The target was a DUF402 domain-containing protein: MPSSDAPRWLRPLGPGVRTLPAGEWWDAVRVPLATGLSILEHLGPRTGAVIEDGYGGSGILYWLVPPGEAVDWHLPPAQILGPGSHVAIPPRHRTYAPGLHWRVPPTRTRHWTDPAGLHAALRATLS

The starting design was a 75-residue minibinder: QRIDIIFDLSGAPSDKVRAKKLKQYIAIIEKLIENGIDNVSIVVLSDEKEIEKTEEGRKLFEKLLRLVSEFMDQQ

Predicted starting complex, target first:
């Protein structure tokens, strides 16, 4: 029985926000909140982990994908954050607003979103 | 209204220019923390190979990332 439901890269980070490099454990797909909510609707239970950075009804959602899988995506307003980017990551138990938190918490087995699924959801939302 | 700020350290023409940018970004984030600003999102972009070439660059970058973490945590 695993002792933690969080991915191994997240578990040792402690109680605060940590700014981590993309490219090692994940790349991030960053979208405006309104776009991201539509993506969530398309994905439903298929989504992996989602970070929310929200303020007053506006904000940003981040999806985590396997490293390198989104590098050639050209889907504005989505921003692809790969090697070179550093992303603020909320602590594993922070699943509530306000501020930076896990809108969809990661698990050891479900922290990435399938790249093909996310790409399709983005295209459907942006069309 | 959420404001996006990008601390872009990529493409600096020299280690000296990059160190200057690092110091400027550190000063900016320190002011954001001091003033309790709570409507800003920060992304840091870098060329890790260039940053890690000097001890000064590495130390300043580590400081910048720590301050960004602190800032994002206070929101």
């Amino acid at each position: 029985m695993p002792s933690s439901d969080a991915p191994r890269w997240l578990r040792p980070l402690g109680p605060g926000v940590r700014t981590l490099p993309a490219g090692e454990w994940w790349d991030a797909v960053r979208v405006p909140l309104a776009t991201g909510l539509s993506i969530l609707e398309h994905l439903g239970p298929r989504t992996g982990a989602v970070i929310e950075d929200g303020y007053g009804g506006s904000g940003i959602l981040y999806w985590l994908v396997p490293p390198g899988e989104a590098v050639d995506w050209h889907l504005p307003p989505a921003q692809i954050l790969g090697p070179g980017s550093h992303v603020a990551i909320p602590p594993r138990h922070r699943t509530y607003a306000p501020g930076l938190h896990w809108r969809v918490p990661p698990t050891r087995t479900r922290h990435w979103t399938d790249p093909a699924g996310l790409h399709a959801a983005l295209r459907a939302t942006l069309s | 209204q959420r404001i996006d700020i990008i601390f872009d350290l990529s493409g600096a023409p020299s280690d000296k220019v990059r160190a200057k940018k690092l110091k400027q970004y550190i000063a900016i984030i320190e002011k954001l923390i001091e003033n309790g600003i709570d409507n800003v999102s920060i992304v840091v972009l870098s060329d890790e190979k260039e940053i890690e070439k000097t001890e000064e660059g590495r130390k300043l970058f580590e400081k910048l990332l720590r301050l960004v973490s602190e800032f994002m945590d206070q929101q």

The site consisted mostly of target strands, with a few flanking loops. The binder's second strand ran alongside one of them, with binder V44 and S46 making backbone hydrogen bonds to target H86 and G84. Nearby, binder R2, D4 and S41 engaged the target's charged D53 and R30. The binder's third helix lay across target H86, T19 and A88 and reached V17 and R94. All structures here were computed, and every binding outcome is a prediction from a modeled interface, not a measurement.

## Trial 1: V43H+Q75L

With V43H+Q75L, the binder was predicted to grip the target worse than the starting design, which remained the working design. Binder V43, on the second strand, had rested against target R30 and L81, while the terminal Q75 only grazed target P98 and G99. The variant gave no reliable bound structure. A polar ring may fit poorly where valine sat, but neither substitution was tested alone.

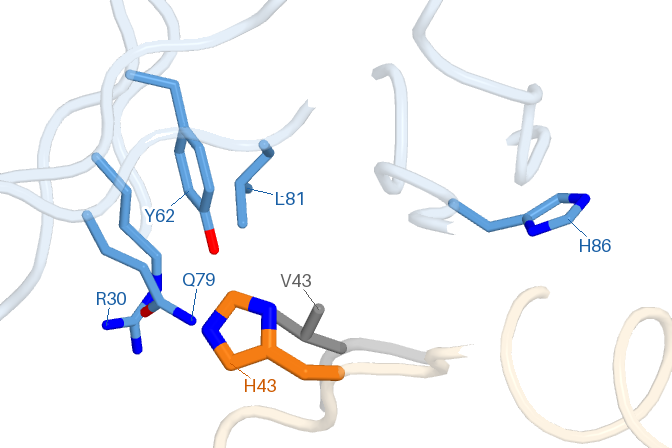
V43H, with the old side chain in gray, the new one in orange, and target residues including R30, Y62 and L81 in blue. In every panel, a dashed line is a polar contact in that particular model; the text follows the consensus of the predictions, so the two can differ.

## Trial 2: D4Q+S41Y+Q75F

When D4Q+S41Y+Q75F was introduced, the modeled complex was far weaker, and its geometry was uncertain. On the binder's strands, D4 had formed a salt bridge with target R30, and S41 a hydrogen bond with target D53. Glutamine removes the charge and tyrosine needs much more room than serine, so either could have upset this polar patch. The effect of Q75F could not be separated from theirs.

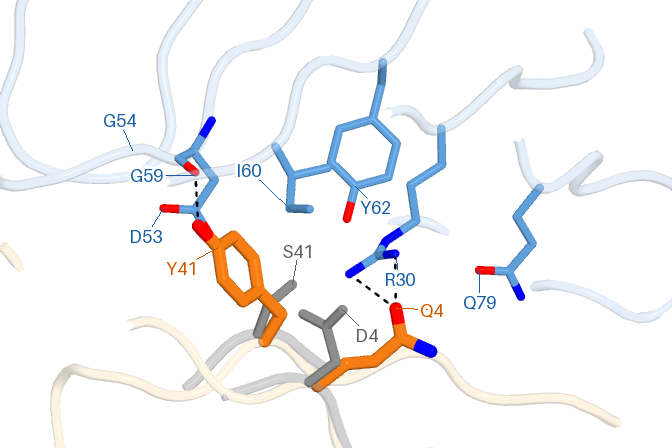
S41Y and D4Q near target R30, D53 and Y62.

## Trial 3: L65H+S69N

Our model estimated that L65H+S69N greatly diminished binding. Both positions lie on the binder's third helix, where L65 had leaned on target H86 and S69 had hydrogen-bonded to the backbone and side chain of target T19. No dependable pose emerged, but the pair plausibly spoiled both a nonpolar contact and a close polar fit.

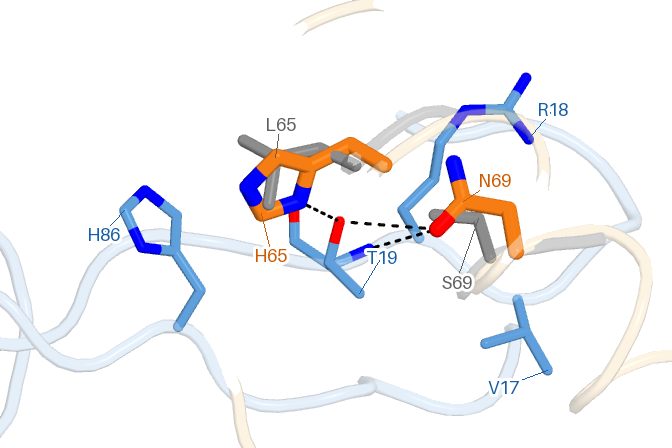
S69N and L65H with target V17, R18, T19 and H86.

## Trial 4: S41Q+V44A

S41Q+V44A appeared to impair predicted binding severely, leaving the binder without a clear placement. Binder S41 had bonded to target D53, and glutamine, like tyrosine earlier, may be too large there. Binder V44 had paired with target H86 through its backbone. Alanine can do that too, but it favors strands less than valine does. Either change could have been responsible.

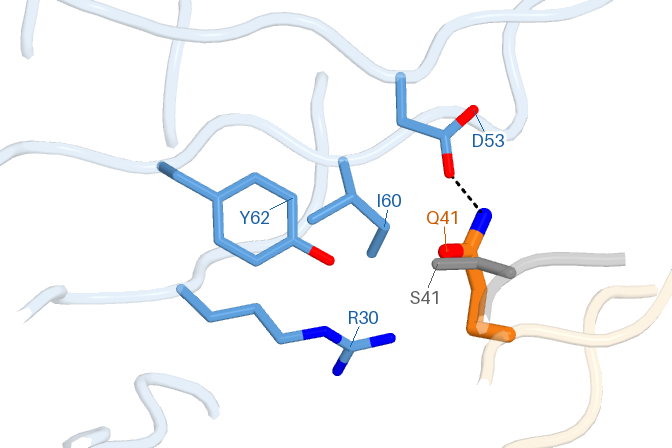
S41Q among target R30, D53, I60 and Y62.

## Trial 5: L65Q

For the L65Q variant, binding was expected to be much weaker than the working design's. This isolated the helix leucine that lay against target H86. The new contacts could not be trusted, but the result suggested that position 65 needs a nonpolar side chain, either to cover the histidine ring or to keep the helix seated on the rest of the binder.

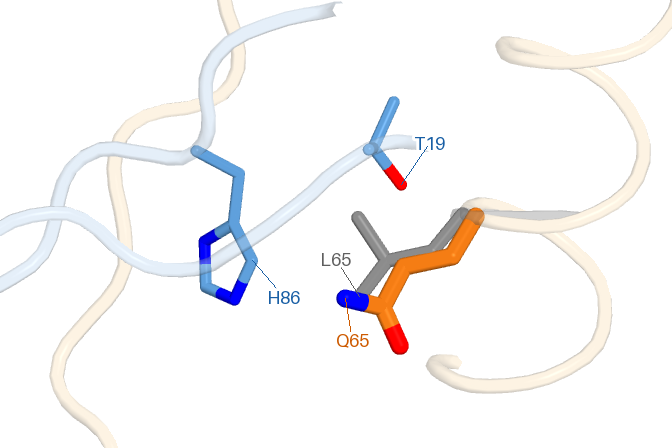
L65Q beside target T19 and H86.

## Trial 6: D73E

Once D73E was in place, the binder was predicted to bind more loosely. Near the end of the third helix, D73 had touched target G16 and V17, hydrogen-bonded to the V17 backbone and formed a salt bridge with target R94. Glutamate kept all of this except the G16 contact. Since the charge was unchanged, the extra length and flexibility were the likely cost.

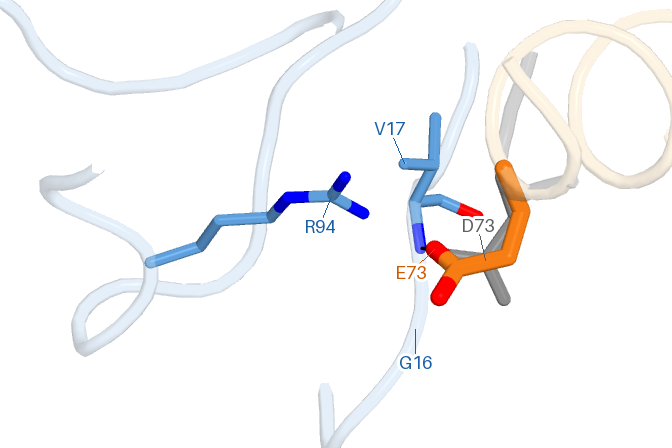
D73E with target G16, V17 and R94.

## Trial 7: D38E

With D38E, the binder's computed grip on the target was about the same. Binder D38, in a loop, had only brushed target Y55, whereas the longer glutamate lay against it and made a hydrogen bond. Ordering a flexible side chain may have cost as much as those contacts returned. The starting sequence remained the working design.

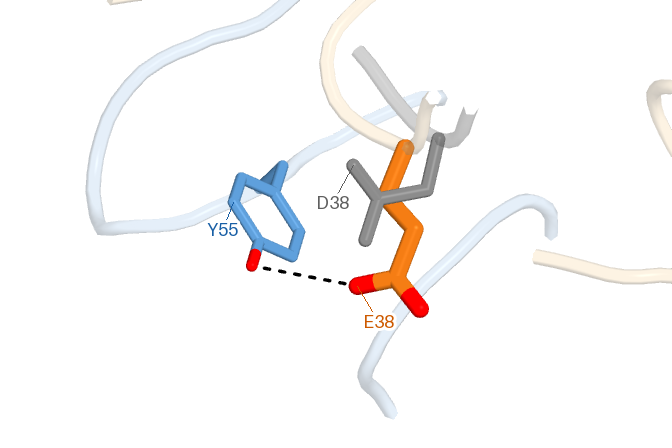
D38E next to target Y55.

## Trial 8: M72A

When M72A was introduced, the predicted complex was much weaker. Binder M72 had reached from the third helix to target A88. With so small a partner, the binder probably has to supply the bulk, and alanine would leave a gap. No credible bound structure was available to confirm this.

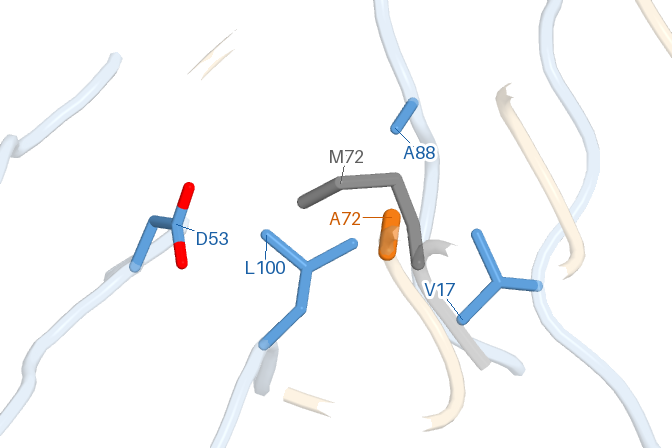
M72A near target V17, A88 and L100.

## Trial 9: F61Y

Our model estimated that F61Y sharply diminished binding, and it could not place the variant with confidence. Binder F61, on the third helix, had sat against target H86. Tyrosine adds only a hydroxyl, so this spot seemed to tolerate little extra polarity or size at the ring's tip.

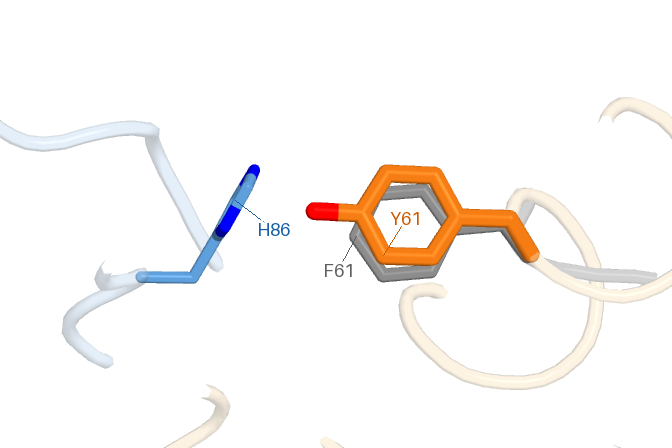
F61Y beside target H86.

## Trial 10: S69D+M72R+D73E

S69D+M72R+D73E appeared to impair modeled binding badly, with no settled pose. Along the binder's helix, charges replaced both the serine bonded to target T19 and the methionine touching target A88, and burying either charge would probably be costly. D73E, facing target V17 and R94, had already been unfavorable alone, so all three may have contributed.

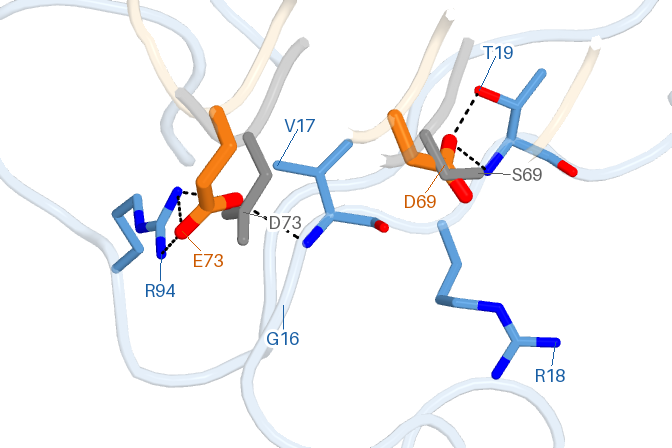
S69D and D73E with target V17, R18, T19 and R94.

## Trial 11: N39G

For the N39G variant, binding was expected to be stronger than the working design's. Binder N39, in the loop before the second strand, had pressed on target Y55, which glycine hardly reached. Elsewhere, binder R2 gained a hydrogen bond to the backbone of target D53. Glycine's small size or backbone freedom may have let this region settle better. The variant became the working design.

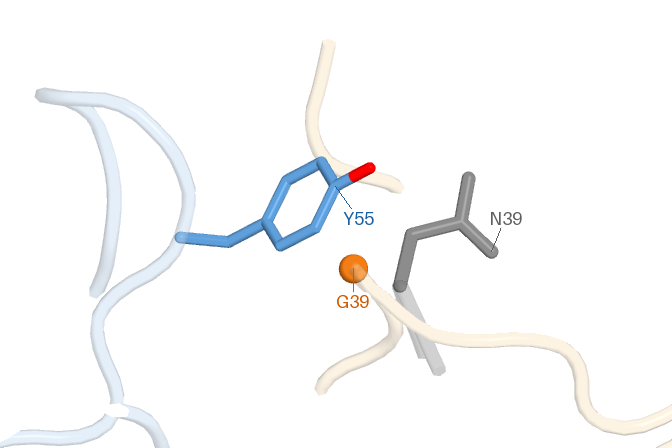
N39G next to target Y55.

## Trial 12: L45K

Once L45K was made, the binder was predicted to bind more tightly, and the substitution was carried forward. On the second strand, L45 had lain against target S85, while lysine only skimmed target G84 and S85. The contacts did not explain the gain.

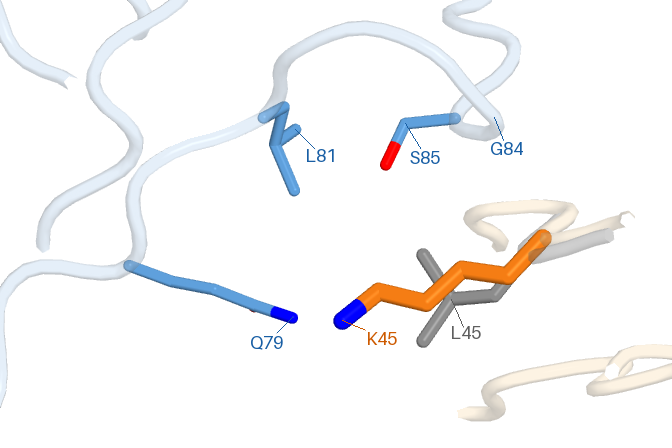
L45K near target Q79, L81, G84 and S85.

## Trial 13: F61Y+L65S+Q75G

With F61Y+L65S+Q75G, the binder was predicted to grip far worse, and no trustworthy complex emerged. In the working design, binder F61 and L65 both covered target H86, L65 also met target T19, and Q75 just grazed target P98 and G99. Making both helix residues more polar echoed the earlier losses with F61Y and L65Q, although the contribution of Q75G was unknown.

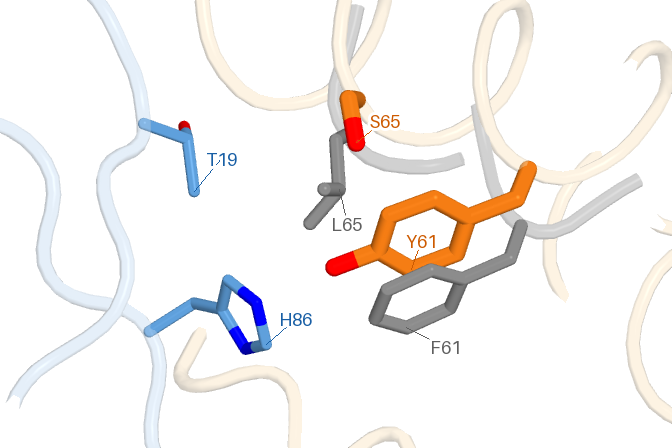
F61Y and L65S with target T19 and H86.

## Trial 14: Q1G

When Q1G was introduced, the modeled complex was about as tight as before. The binder's first residue went from a glancing contact with target S58 to equally faint ones with target Y55 and S58. Its side chain probably contributed little, and the working design kept Q1.

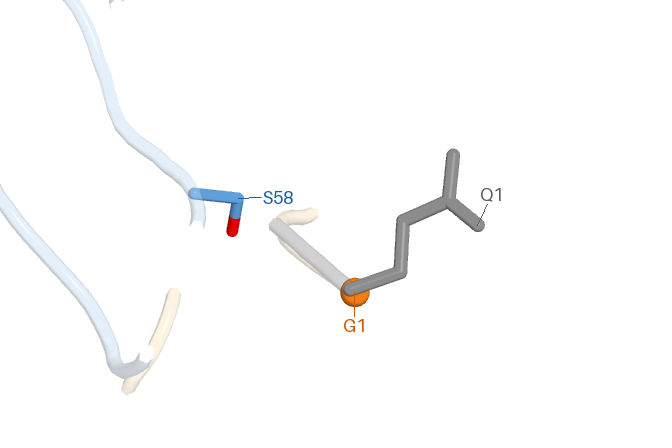
Q1G beside target S58.

## Trial 15: F61Y

Our model estimated that F61Y, now on top of N39G and L45K, again greatly diminished binding. This time the contacts were readable. Binder Y61 stayed against target H86 and hydrogen-bonded to it, while binder E48 and D73 picked up contacts with target P83 and G16, respectively. However, binder S41 lost a hydrogen bond that the working design made to target Y62. Accommodating the hydroxyl may have shifted the binder, at a cost the added contacts did not repay.

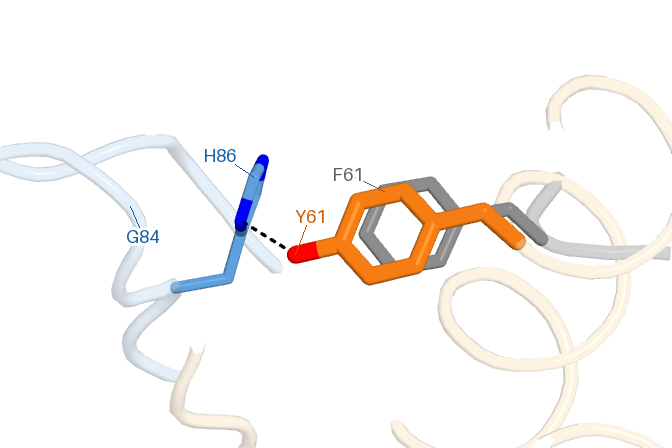
F61Y with target G84 and H86.

## Trial 16: G39D+D73E+Q74R

G39D+D73E+Q74R appeared to impair predicted binding and was not kept. Binder D39 restored packing against target Y55. Binder E73 held on to target V17 and touched G16 but lacked the salt bridge to R94, and binder R74 found no steady partner. Elsewhere, binder M72 reached target L100, while the hydrogen bonds from binder D38 to target Y55 and from binder S41 to target Y62 disappeared. The result fitted the earlier preferences for G39 and D73 without singling out either.

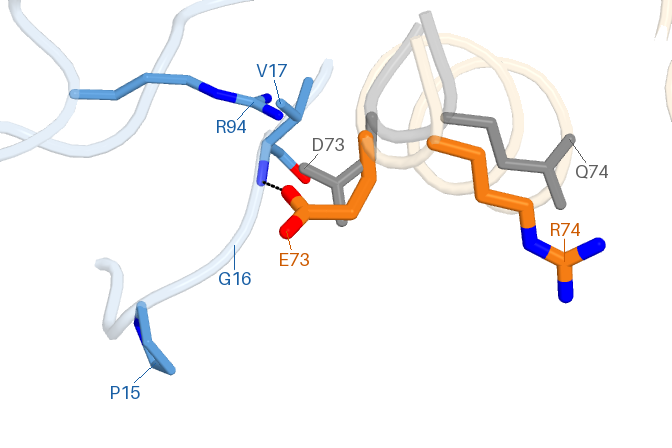
D73E and Q74R near target P15, G16, V17 and R94.

## Trial 17: R2H+D38K+V43I

For the R2H+D38K+V43I variant, binding was expected to be stronger than the working design's, and all three were carried forward. Binder H2 gave up arginine's salt bridge with target D53 but kept the hydrogen bond to its backbone. It also added packing against target G54 and S58, and bonded to S58 through its own backbone. Binder K38 stayed against target Y55 without aspartate's hydrogen bond, and binder I43 reached target Y62 as well as R30 and L81. The compact histidine may suit this glycine-rich stretch of the target, but the credit could not be divided.

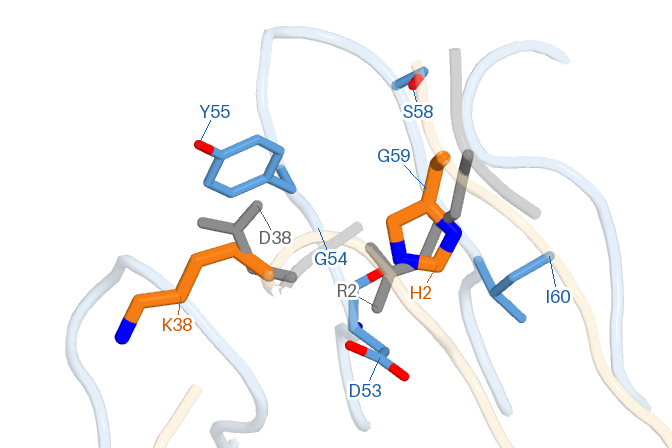
R2H and D38K with target D53, G54, Y55, S58 and G59.

## Trial 18: D73W

Once D73W was in place, the binder was computed to bind more loosely, so aspartate stayed. Tryptophan spread over target V17, P91 and R94 and bonded to R94 through its backbone, and binder S69 gained a contact with V17. Position 73, however, lost its salt bridge to R94 and its hydrogen bond to the V17 backbone. Together with D73E, this suggested that both the charge and the short reach of aspartate mattered.

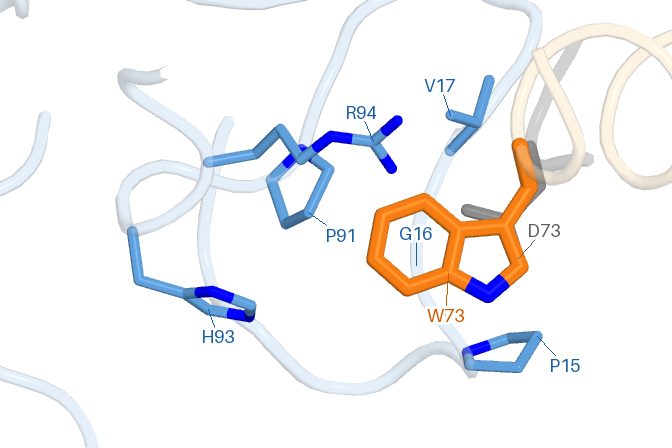
D73W among target V17, P91, H93 and R94.

## Trial 19: S10R+I43V

With S10R+I43V, the binder was predicted to grip the target better, and both substitutions were kept. Returning binder position 43 to valine dropped the contact with target Y62 and preserved those with R30 and L81. Position 10, in a binder loop, had no steady target contact before or after, while binder K45 gained a hydrogen bond to target S85. Valine may have let the strand sit better, or arginine may have acted indirectly.

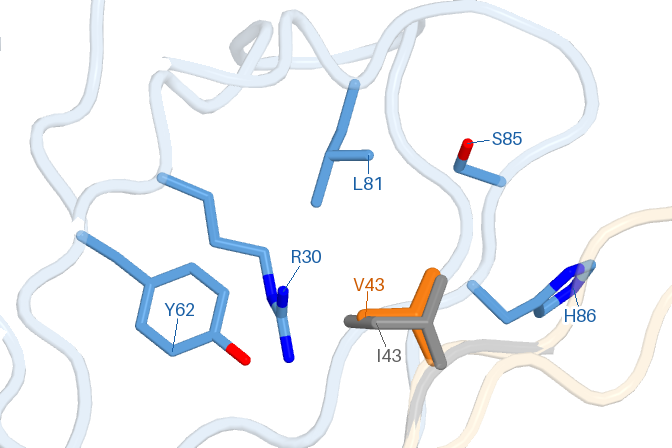
I43V with target R30, Y62, L81 and S85.

## The final design and what the target favors

The best design overall came from trial 19: QHIDIIFDLRGAPSDKVRAKKLKQYIAIIEKLIENGIKGVSIVVKSDEKEIEKTEEGRKLFEKLLRLVSEFMDQQ

It carried R2H+S10R+D38K+N39G+L45K and was predicted to bind far better than the start, with a confidently modeled interface.

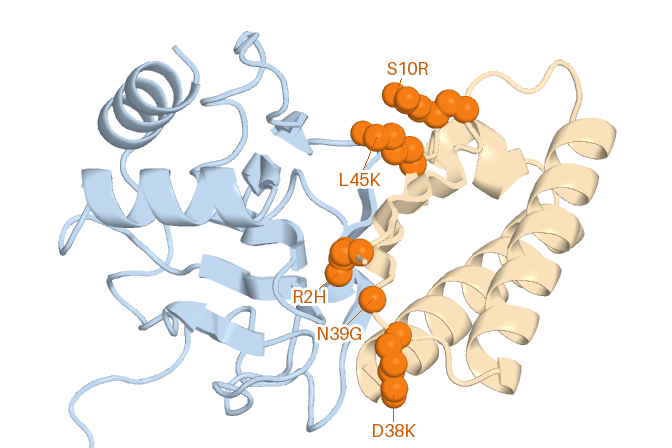
The whole final complex, with the target in pale blue, the binder in pale orange and the side chains that differ from the start as orange spheres.

The predictions favored a binder that pairs a strand with the backbone of target G84 and H86 and lays a helix beside it. On that helix, they favored nonpolar F61 and L65 over target H86, a long nonpolar M72 against target A88 and L100, and a short acidic D73 between target V17 and R94. Single substitutions supported each of these. Adding polarity at 61 or 65, trimming 72 or enlarging 73 all lowered predicted binding.

Other preferences rested on combined substitutions and were less certain. They included a small hydroxyl at binder 41 for target R30, D53 and Y62, another at binder 69 for target T19, and an acid at binder 4 for target R30. The favored designs also had a branched nonpolar residue at 43 against target R30 and L81, and the best had histidine at 2 beside target D53 and S58.

The clearest room for improvement lay at either end of the binder's second strand, where glycine at 39 and lysine at 45 each raised predicted binding. Extra contacts alone were a poor guide, since D38E, F61Y and D73W all made new ones without any predicted benefit.